# Residue replacements in a minibinder against a DUF6883 protein

The target was a DUF6883 domain-containing protein from Methylobacteriaceae.

Target sequence: MIDEGWWPVLEIPDGKLVDYLLNPEHPTGGPKARFFLSFGFDRSRPQELGRALLAQADALYGTEALRLVQVDGRVRLVVEGPIAAPDGRRPRVRVVWQQQAAIAWRLITAVPLTR

Starting minibinder: DDDDDPAISYVLLLVKAKTGETRPYYLYIERQGDRYRVIIDGKTTVYIPAKTLREAKRKAAKILLKELNAELAAQ

Modelled complex:
Amino acid sequence: MIDEGWWPVLEIPDGKLVDYLLNPEHPTGGPKARFFLSFGFDRSRPQELGRALLAQADALYGTEALRLVQVDGRVRLVVEGPIAAPDGRRPRVRVVWQQQAAIAWRLITAVPLTR
Amino acid sequence: DDDDDPAISYVLLLVKAKTGETRPYYLYIERQGDRYRVIIDGKTTVYIPAKTLREAKRKAAKILLKELNAELAAQ
């Protein structure tokens, strides 16, 4: 029986994918979007990127690849590692989640890890 | 940042069974008026009456926990 659920719940609003991470015209997110598009992700199928980002967190949860940091009194979870891209490659990305409630986290951003 | 309930969300929910086993569920959650359409692992659709996304997620977690515990008890 789950009561108040302290189990982690990671969430990505659809707009974060469509309007930001897969939008090459976004003022600050454009370079990130071009990166994801170059690996076969597609703005018309945002759920594929959403699934890849969630799966990265699932695979690395409880390992040293996750770390908690505090920014302005808020807790963020930083996950670094590969994601499975549609073209078969596994680019490494840093994904940042921000705590919204005790067990609830919402995507802030995902950025390529260079070299 | 904007904390309004989004109309569509992609969610990873980790459910911990009575046995201690933790199982991930990938949810597509879409608001449809006074309820949410929840698609679990791309397979099973459930309609959950809820006023907020948080309520929908809690109800979905409760359903999944009950089903997981029943599945594991049958093994």
């Amino acid at each position: 029986m789950i009561d108040e659920g302290w189990w982690p719940v990671l969430e990505i609003p659809d707009g974060k994918l469509v309007d930001y991470l897969l939008n090459p015209e976004h003022p600050t997110g454009g370079p990130k979007a071009r990166f994801f598009l170059s690996f076969g992700f597609d703005r018309s199928r945002p759920q594929e990127l959403g699934r890849a980002l969630l799966a990265q967190a699932d695979a690395l949860y409880g390992t040293e690849a996750l770390r908690l940091v505090q920014v302005d009194g808020r807790v963020r979870l930083v996950v670094e590692g590969p994601i499975a891209a549609p073209d078969g490659r596994r680019p490494r990305v840093r994904v940042v989640w921000q705590q919204q409630a005790a067990i609830a986290w919402r995507l802030i951003t995902a950025v390529p890890l260079t070299r | 940042d904007d904390d309004d309930d989004p109309a569509i969300s992609y969610v990873l929910l980790l459910v911990k069974a009575k046995t201690g086993e933790t199982r991930p569920y990938y949810l597509y959650i879409e608001r449809q008026g006074d309820r949410y359409r929840v698609i679990i692992d791309g397979k099973t659709t459930v309609y959950i009456p809820a006023k907020t996304l948080r309520e929908a997620k809690r109800k979905a977690a409760k359903i999944l926990l009950k089903e997981l515990n029943a599945e594991l008890a049958a093994q």

All structures and binding outcomes described here were computed, not measured.

## Design 1: Y10->Q

The starting binder served as the first template, meaning the best design so far. Its Y10, on the first strand, was replaced with glutamine. The tyrosine had paired its backbone with target I12, hydrogen-bonded to target D14 and rested against D14, L17 and Q47.

The replacement was predicted to be very harmful, and no reliable bound structure emerged. Glutamine can form hydrogen bonds, but it probably could not reproduce the tyrosine's combination of a broad ring and a distant hydroxyl.

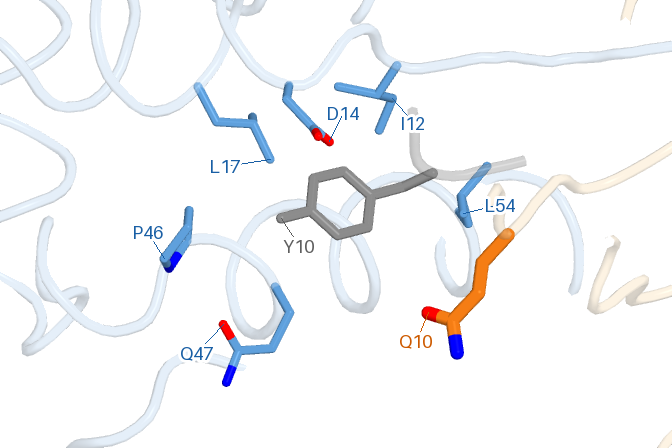
Y10->Q beside target I12, D14, L17 and Q47, with the old side chain gray, the new one orange and target residues blue. Here and below, any dashes link polar atoms that lie close in one sampled model; the text follows the consensus of the predictions, so the two can differ.

## Design 2: L12->I/Y26->W

This design altered two strands. Binder L12 had made a backbone hydrogen bond to target L10 and touched L10, L54 and D58. Binder Y26, on the second strand, had lain against the target's helical R51, L54, A55 and D58, hydrogen-bonding to D58.

By the model, the result was far less likely to bind, and its position on the target was uncertain. Isoleucine branches closer to the backbone, while tryptophan is bulkier than tyrosine and lacks its hydroxyl. Either could have spoiled the fit around target L54 and D58.

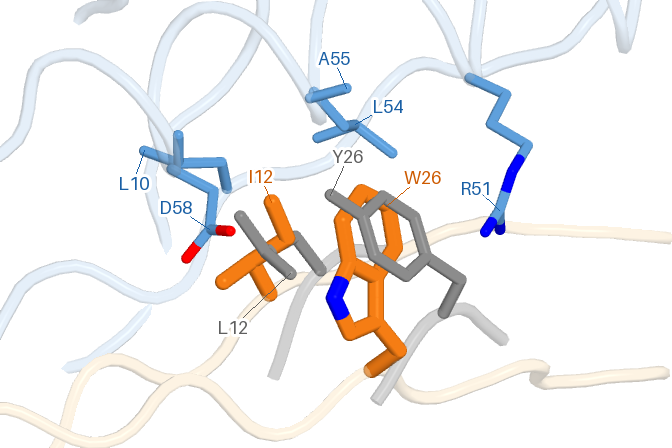
L12->I/Y26->W with target L10, R51, L54, A55 and D58.

## Design 3: P6->W/Y10->F

Tryptophan replaced the binder's loop residue P6, which had touched target P13. Phenylalanine replaced binder Y10, the hydrogen-bond partner of target D14.

Together they were predicted to be strongly harmful, leaving no trustworthy complex. Losing the hydroxyl may have mattered, but so may exchanging a compact, rigid proline for a large ring. The two effects could not be separated.

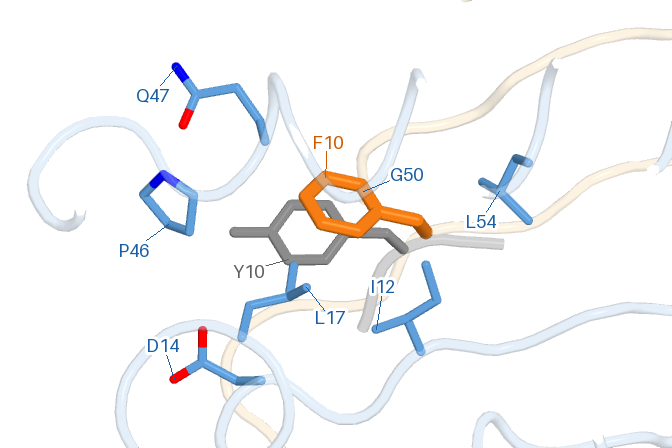
Y10->F with target I12, D14, L17 and Q47.

## Design 4: V15->D

Binder V15, a first-strand residue that had only grazed target W7, became aspartate.

Binding became much less likely in the model, which gave no dependable arrangement. So faint a contact hardly explained the loss. Aspartate is a poor strand former and is costly to bury, so it may have disturbed the strand itself.

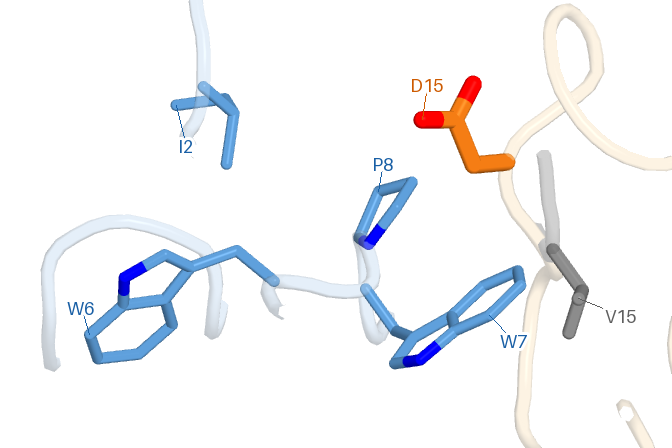
V15->D near target I2, W6, W7 and P8.

## Design 5: V11->M

Methionine took the place of binder V11, which had leaned on target E11 from the first strand.

This was predicted to be very harmful, and the binder could not be placed with confidence. Valine branches at its beta carbon, which favors an extended backbone. A longer side chain without that branch may have unsettled a stretch where both neighbors paired with the target's strand.

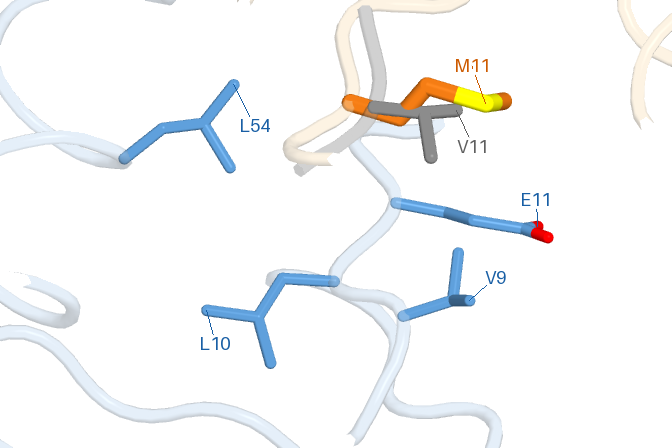
V11->M with target V9, L10, E11 and L54.

## Design 6: L65->Q

In the binder's helix, L65 was replaced with glutamine. The leucine had made no consistent contact with the target.

The replacement was predicted to be helpful, and this design became the template. Q65 brushed target I2, and binder L53 gained a contact with target E11. A polar residue may have suited this site or shifted the helix, but the contacts offered no firm explanation.

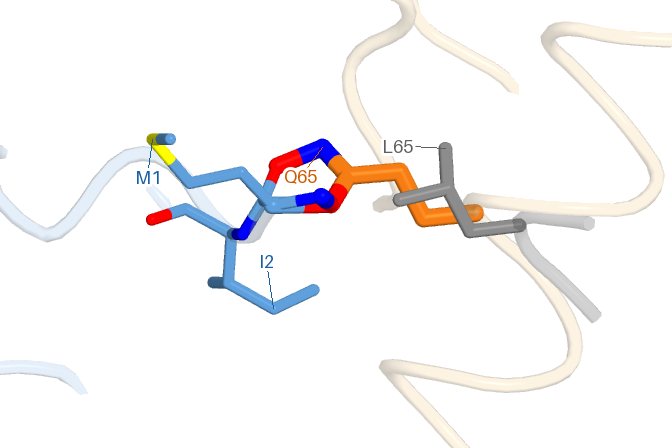
L65->Q near target M1 and I2.

## Design 7: L14->F/K16->R

Two first-strand residues changed together. In the template, L14 had made a backbone hydrogen bond to target P8 and touched P8 and Y61, while binder K16 had rested on target W7.

By the model, this design was more likely to bind, so both replacements joined Q65 in the template. F14 kept the leucine's contacts and added packing against target D58 and a backbone bond to W7. R16 left W7 for target G5, bonding to its backbone, and binder L53 lost its contact with target E11. Longer backbone pairing and a broader ring were plausible contributors, though neither replacement was tested alone.

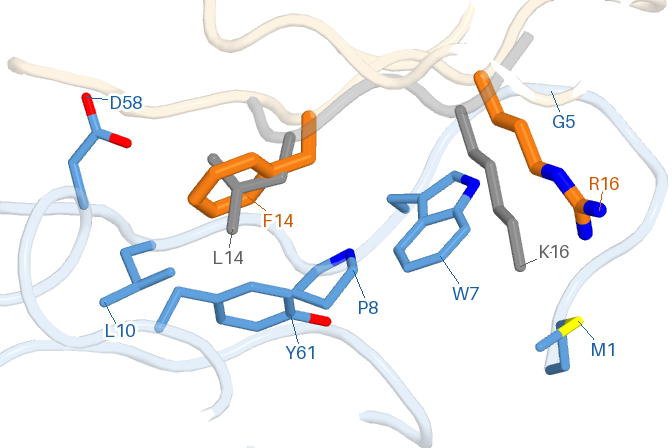
L14->F/K16->R with target G5, W7, P8, D58 and Y61.

## Design 8: F14->R

Arginine replaced binder F14, whose backbone had bonded to target W7 and P8 and which had touched P8, D58 and Y61.

The change was predicted to be harmless but no improvement, so F14 stayed. R14 lay against target W7 and formed a salt bridge with D58, and binder D4 gained a backbone hydrogen bond to target R106. However, binder P24 and Y26 lost their contacts with D58. The new charge pair seemed to be offset by the interactions given up.

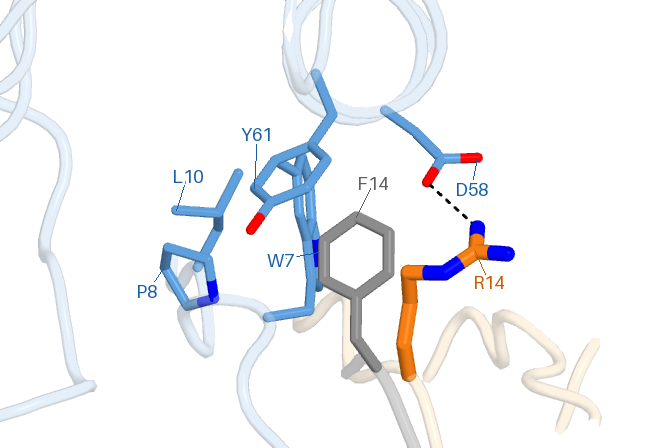
F14->R with target W7, P8, D58 and Y61.

## Design 9: D1->N

The binder's first residue, D1, sat in a loop with no lasting target contact and was changed to asparagine.

The design was about as likely to bind, by the model, and was not carried forward. N1 found no steady partner either, suggesting that the charge at this tip mattered little.

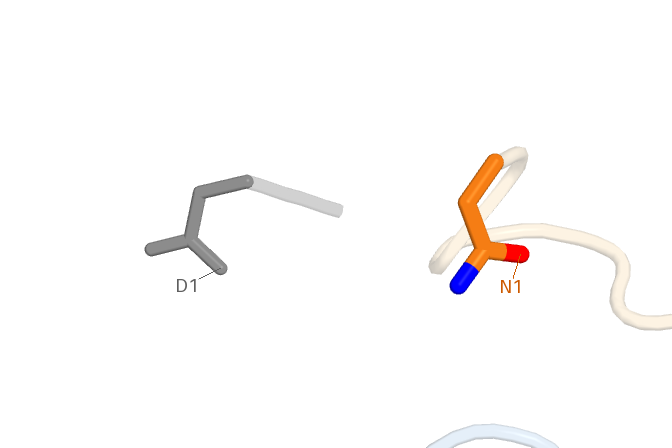
D1->N, with the old binder laid onto the new pose and no target residue near enough to draw.

## Design 10: L12->F

Phenylalanine replaced binder L12, which in this template had paired with the backbone of target L10 and nestled against L54 and D58.

The predicted effect was severely harmful, with no credible bound structure. The ring was probably too large for the space between the target's strand and helix. A close fit around leucine would also be consistent with design 2, although that design carried a second replacement.

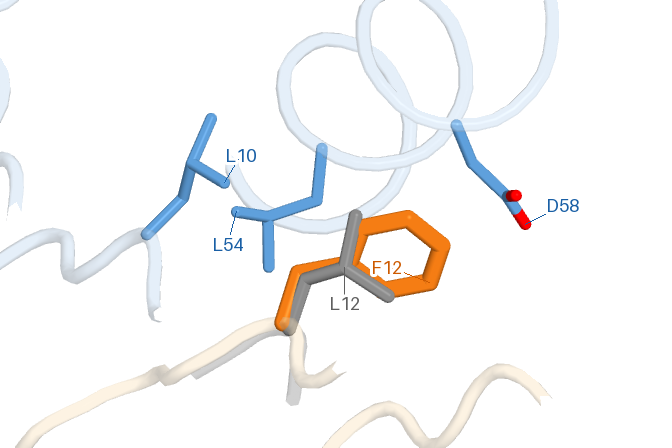
L12->F, laid onto the template's pose, with target L10, L54 and D58.

## Design 11: I8->Y

Binder I8, early in the first strand, became tyrosine. It had both touched target D14 and hydrogen-bonded to its backbone.

By the model, this design was less likely to bind, and I8 was retained. Y8 kept the same interactions, and binder K57 even gained a contact with target V9, so the contacts did not explain the decline. Isoleucine's beta branch may have supported the strand better.

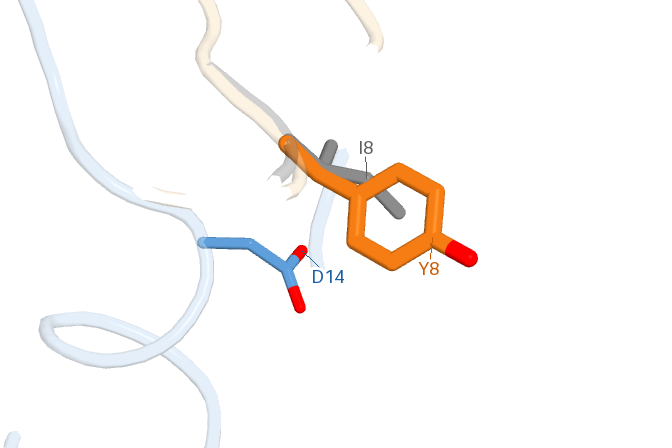
I8->Y beside target D14.

## Design 12: R16->H

Histidine replaced binder R16, which had sat against target G5 and shared a backbone hydrogen bond with it.

This was predicted to be highly harmful, and no clear binding arrangement remained. The backbone bond did not require arginine, so the cause was unclear. The histidine ring may have fitted awkwardly at this end of the strand.

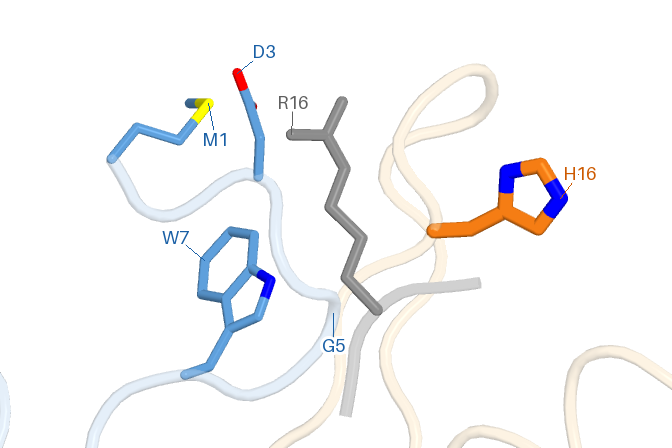
R16->H, laid onto the template's pose, with target M1, D3, G5 and W7.

## Design 13: V15->I

Binder V15, which had skimmed target G5, W6 and W7, was enlarged to isoleucine.

The replacement was predicted to be harmless, without enough benefit to change the template. I15 settled against target W7, while binder D3 lost a backbone hydrogen bond to target R106. Set beside the aspartate of design 4, this suggested that position 15 suited a nonpolar, strand-favoring residue.

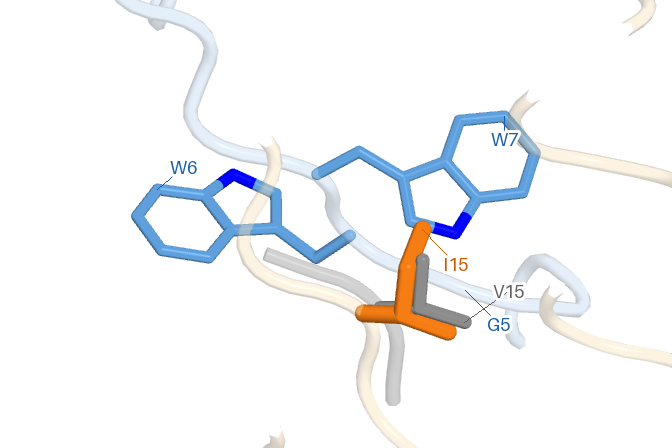
V15->I with target G5, W6 and W7.

## Design 14: V11->Y

Tyrosine was put in place of binder V11, which had been in contact with target E11.

The design was far less likely to bind, by the model, and yielded no reliable complex. Both a flexible methionine and an aromatic tyrosine had now fared badly here, pointing to limited room, a need for beta branching, or both.

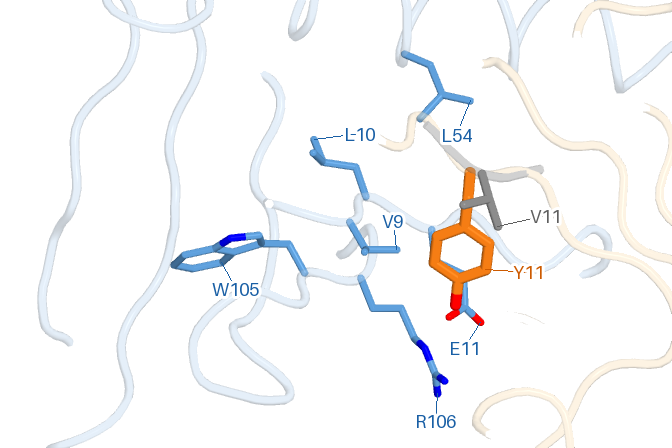
V11->Y, laid onto the template's pose, with target V9, L10, E11, W105 and R106.

## Design 15: S9->V

Valine replaced S9 on the binder's first strand. The serine had hydrogen-bonded to target E11 in the starting design, but in the template it only lightly touched E11, I12, P13 and D14.

This was predicted to be helpful, and the valine entered the template. It fitted against target E11, I12 and P13, and binder L12 regained its packing against target L10. Valine likely supplied both more nonpolar surface and a stronger preference for the strand conformation.

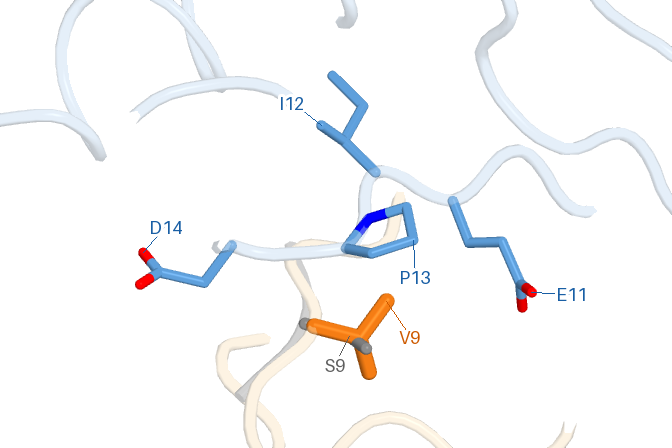
S9->V with target E11, I12, P13 and D14.

## Design 16: R16->T

Binder R16, which in the new template had only a glancing contact with target G5, became threonine.

By the model, binding was about equally likely, and R16 stayed. T16 brushed target W7, and binder L12 lost its packing against target L10. A positive charge thus appeared unnecessary here, and the trouble with histidine may have been one of shape.

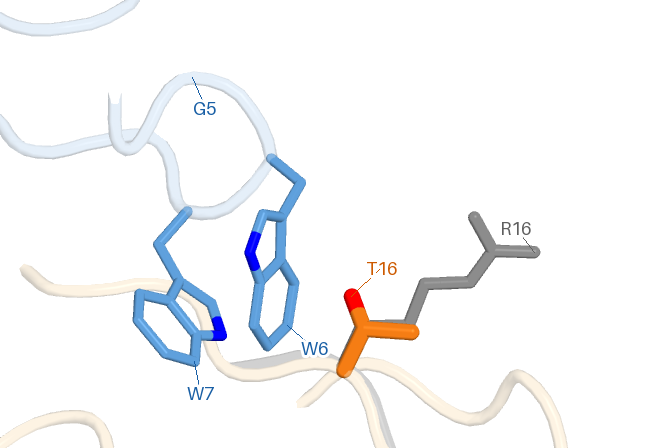
R16->T with target G5, W6 and W7.

## Design 17: Y10->R

Arginine replaced binder Y10, which had still been bonded to target I12 and D14 and seated against D14, L17 and Q47.

The replacement was predicted to be very harmful, and the model could not settle on a complex. Although arginine might in principle pair with the acidic D14, it fared badly, as glutamine had. The site probably depended on tyrosine's shape as well as its polarity.

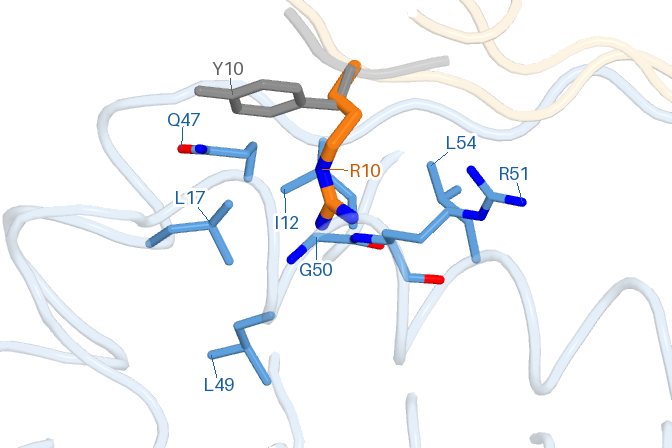
Y10->R, laid onto the template's pose, with target I12, L17, Q47 and R51.

## Design 18: P6->D/F14->R

Two charged residues entered the binder. Aspartate replaced P6, which had touched target P13, and arginine replaced F14, which had lain against target P8, D58 and Y61.

By the model, the pair made binding less likely, and the template was kept. D6 still touched P13 and formed a salt bridge with target R106. R14 met target W7 and bridged to D58, and binder R16 bridged to target D3. Meanwhile, the binder's own D3 lost its backbone bond to R106, and binder V9 and Y26 lost their packing against target I12 and D58, respectively.

The added salt bridges apparently did not repay these losses. F14->R alone had been predicted to be harmless, which cast suspicion on P6->D, but that comparison involved an earlier template.

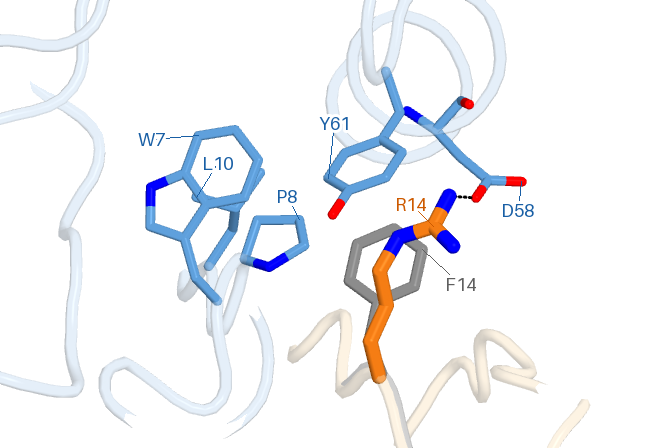
F14->R with target W7, P8, L10, D58 and Y61.

## The final design and what the target wants

The best was design 15, carrying S9->V/L14->F/K16->R/L65->Q. By the model, it was far more likely to bind than the starting design, and its interface was predicted with confidence.

Final sequence: DDDDDPAIVYVLLFVRAKTGETRPYYLYIERQGDRYRVIIDGKTTVYIPAKTLREAKRKAAKILQKELNAELAAQ

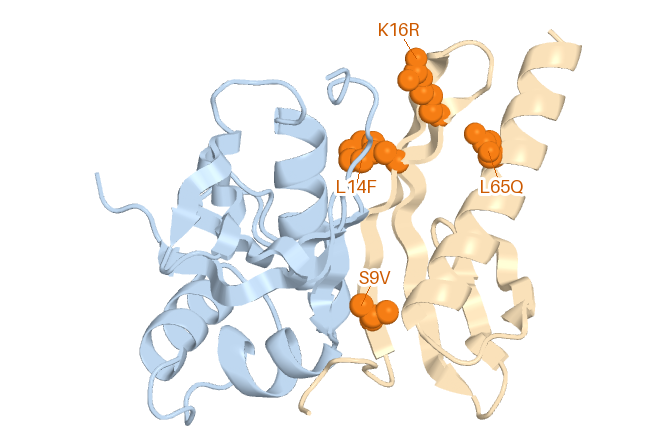
The final complex, with the target pale blue, the binder pale orange and the side chains that differ from the start as orange spheres.

The predictions favored a binder strand running along the target's own, with binder I8, Y10 and L12 bonding to the backbones of target D14, I12 and L10. Beta-branched, nonpolar residues suited this strand: isoleucine at 8, valine at 9 and 11, and either at 15.

For packing, they favored tyrosine at binder position 10, against target D14, L17 and Q47, and leucine at 12, against target L10, L54 and D58. Phenylalanine at 14 covered target P8, D58 and Y61, though arginine was tolerated as a lone replacement. Position 16 accepted arginine or threonine, and glutamine was preferred to leucine at 65. The final interface also kept binder Y26 along the target's helix, P6 against target P13, P24 against target D58 and K57 paired with target E11, but none of these was replaced alone.

The predictions argued against glutamine or arginine at binder position 10, larger side chains at 8, 11 and 12, aspartate at 15 and histidine at 16. They gave no advantage to extra salt bridges that came at the expense of existing packing and hydrogen bonds.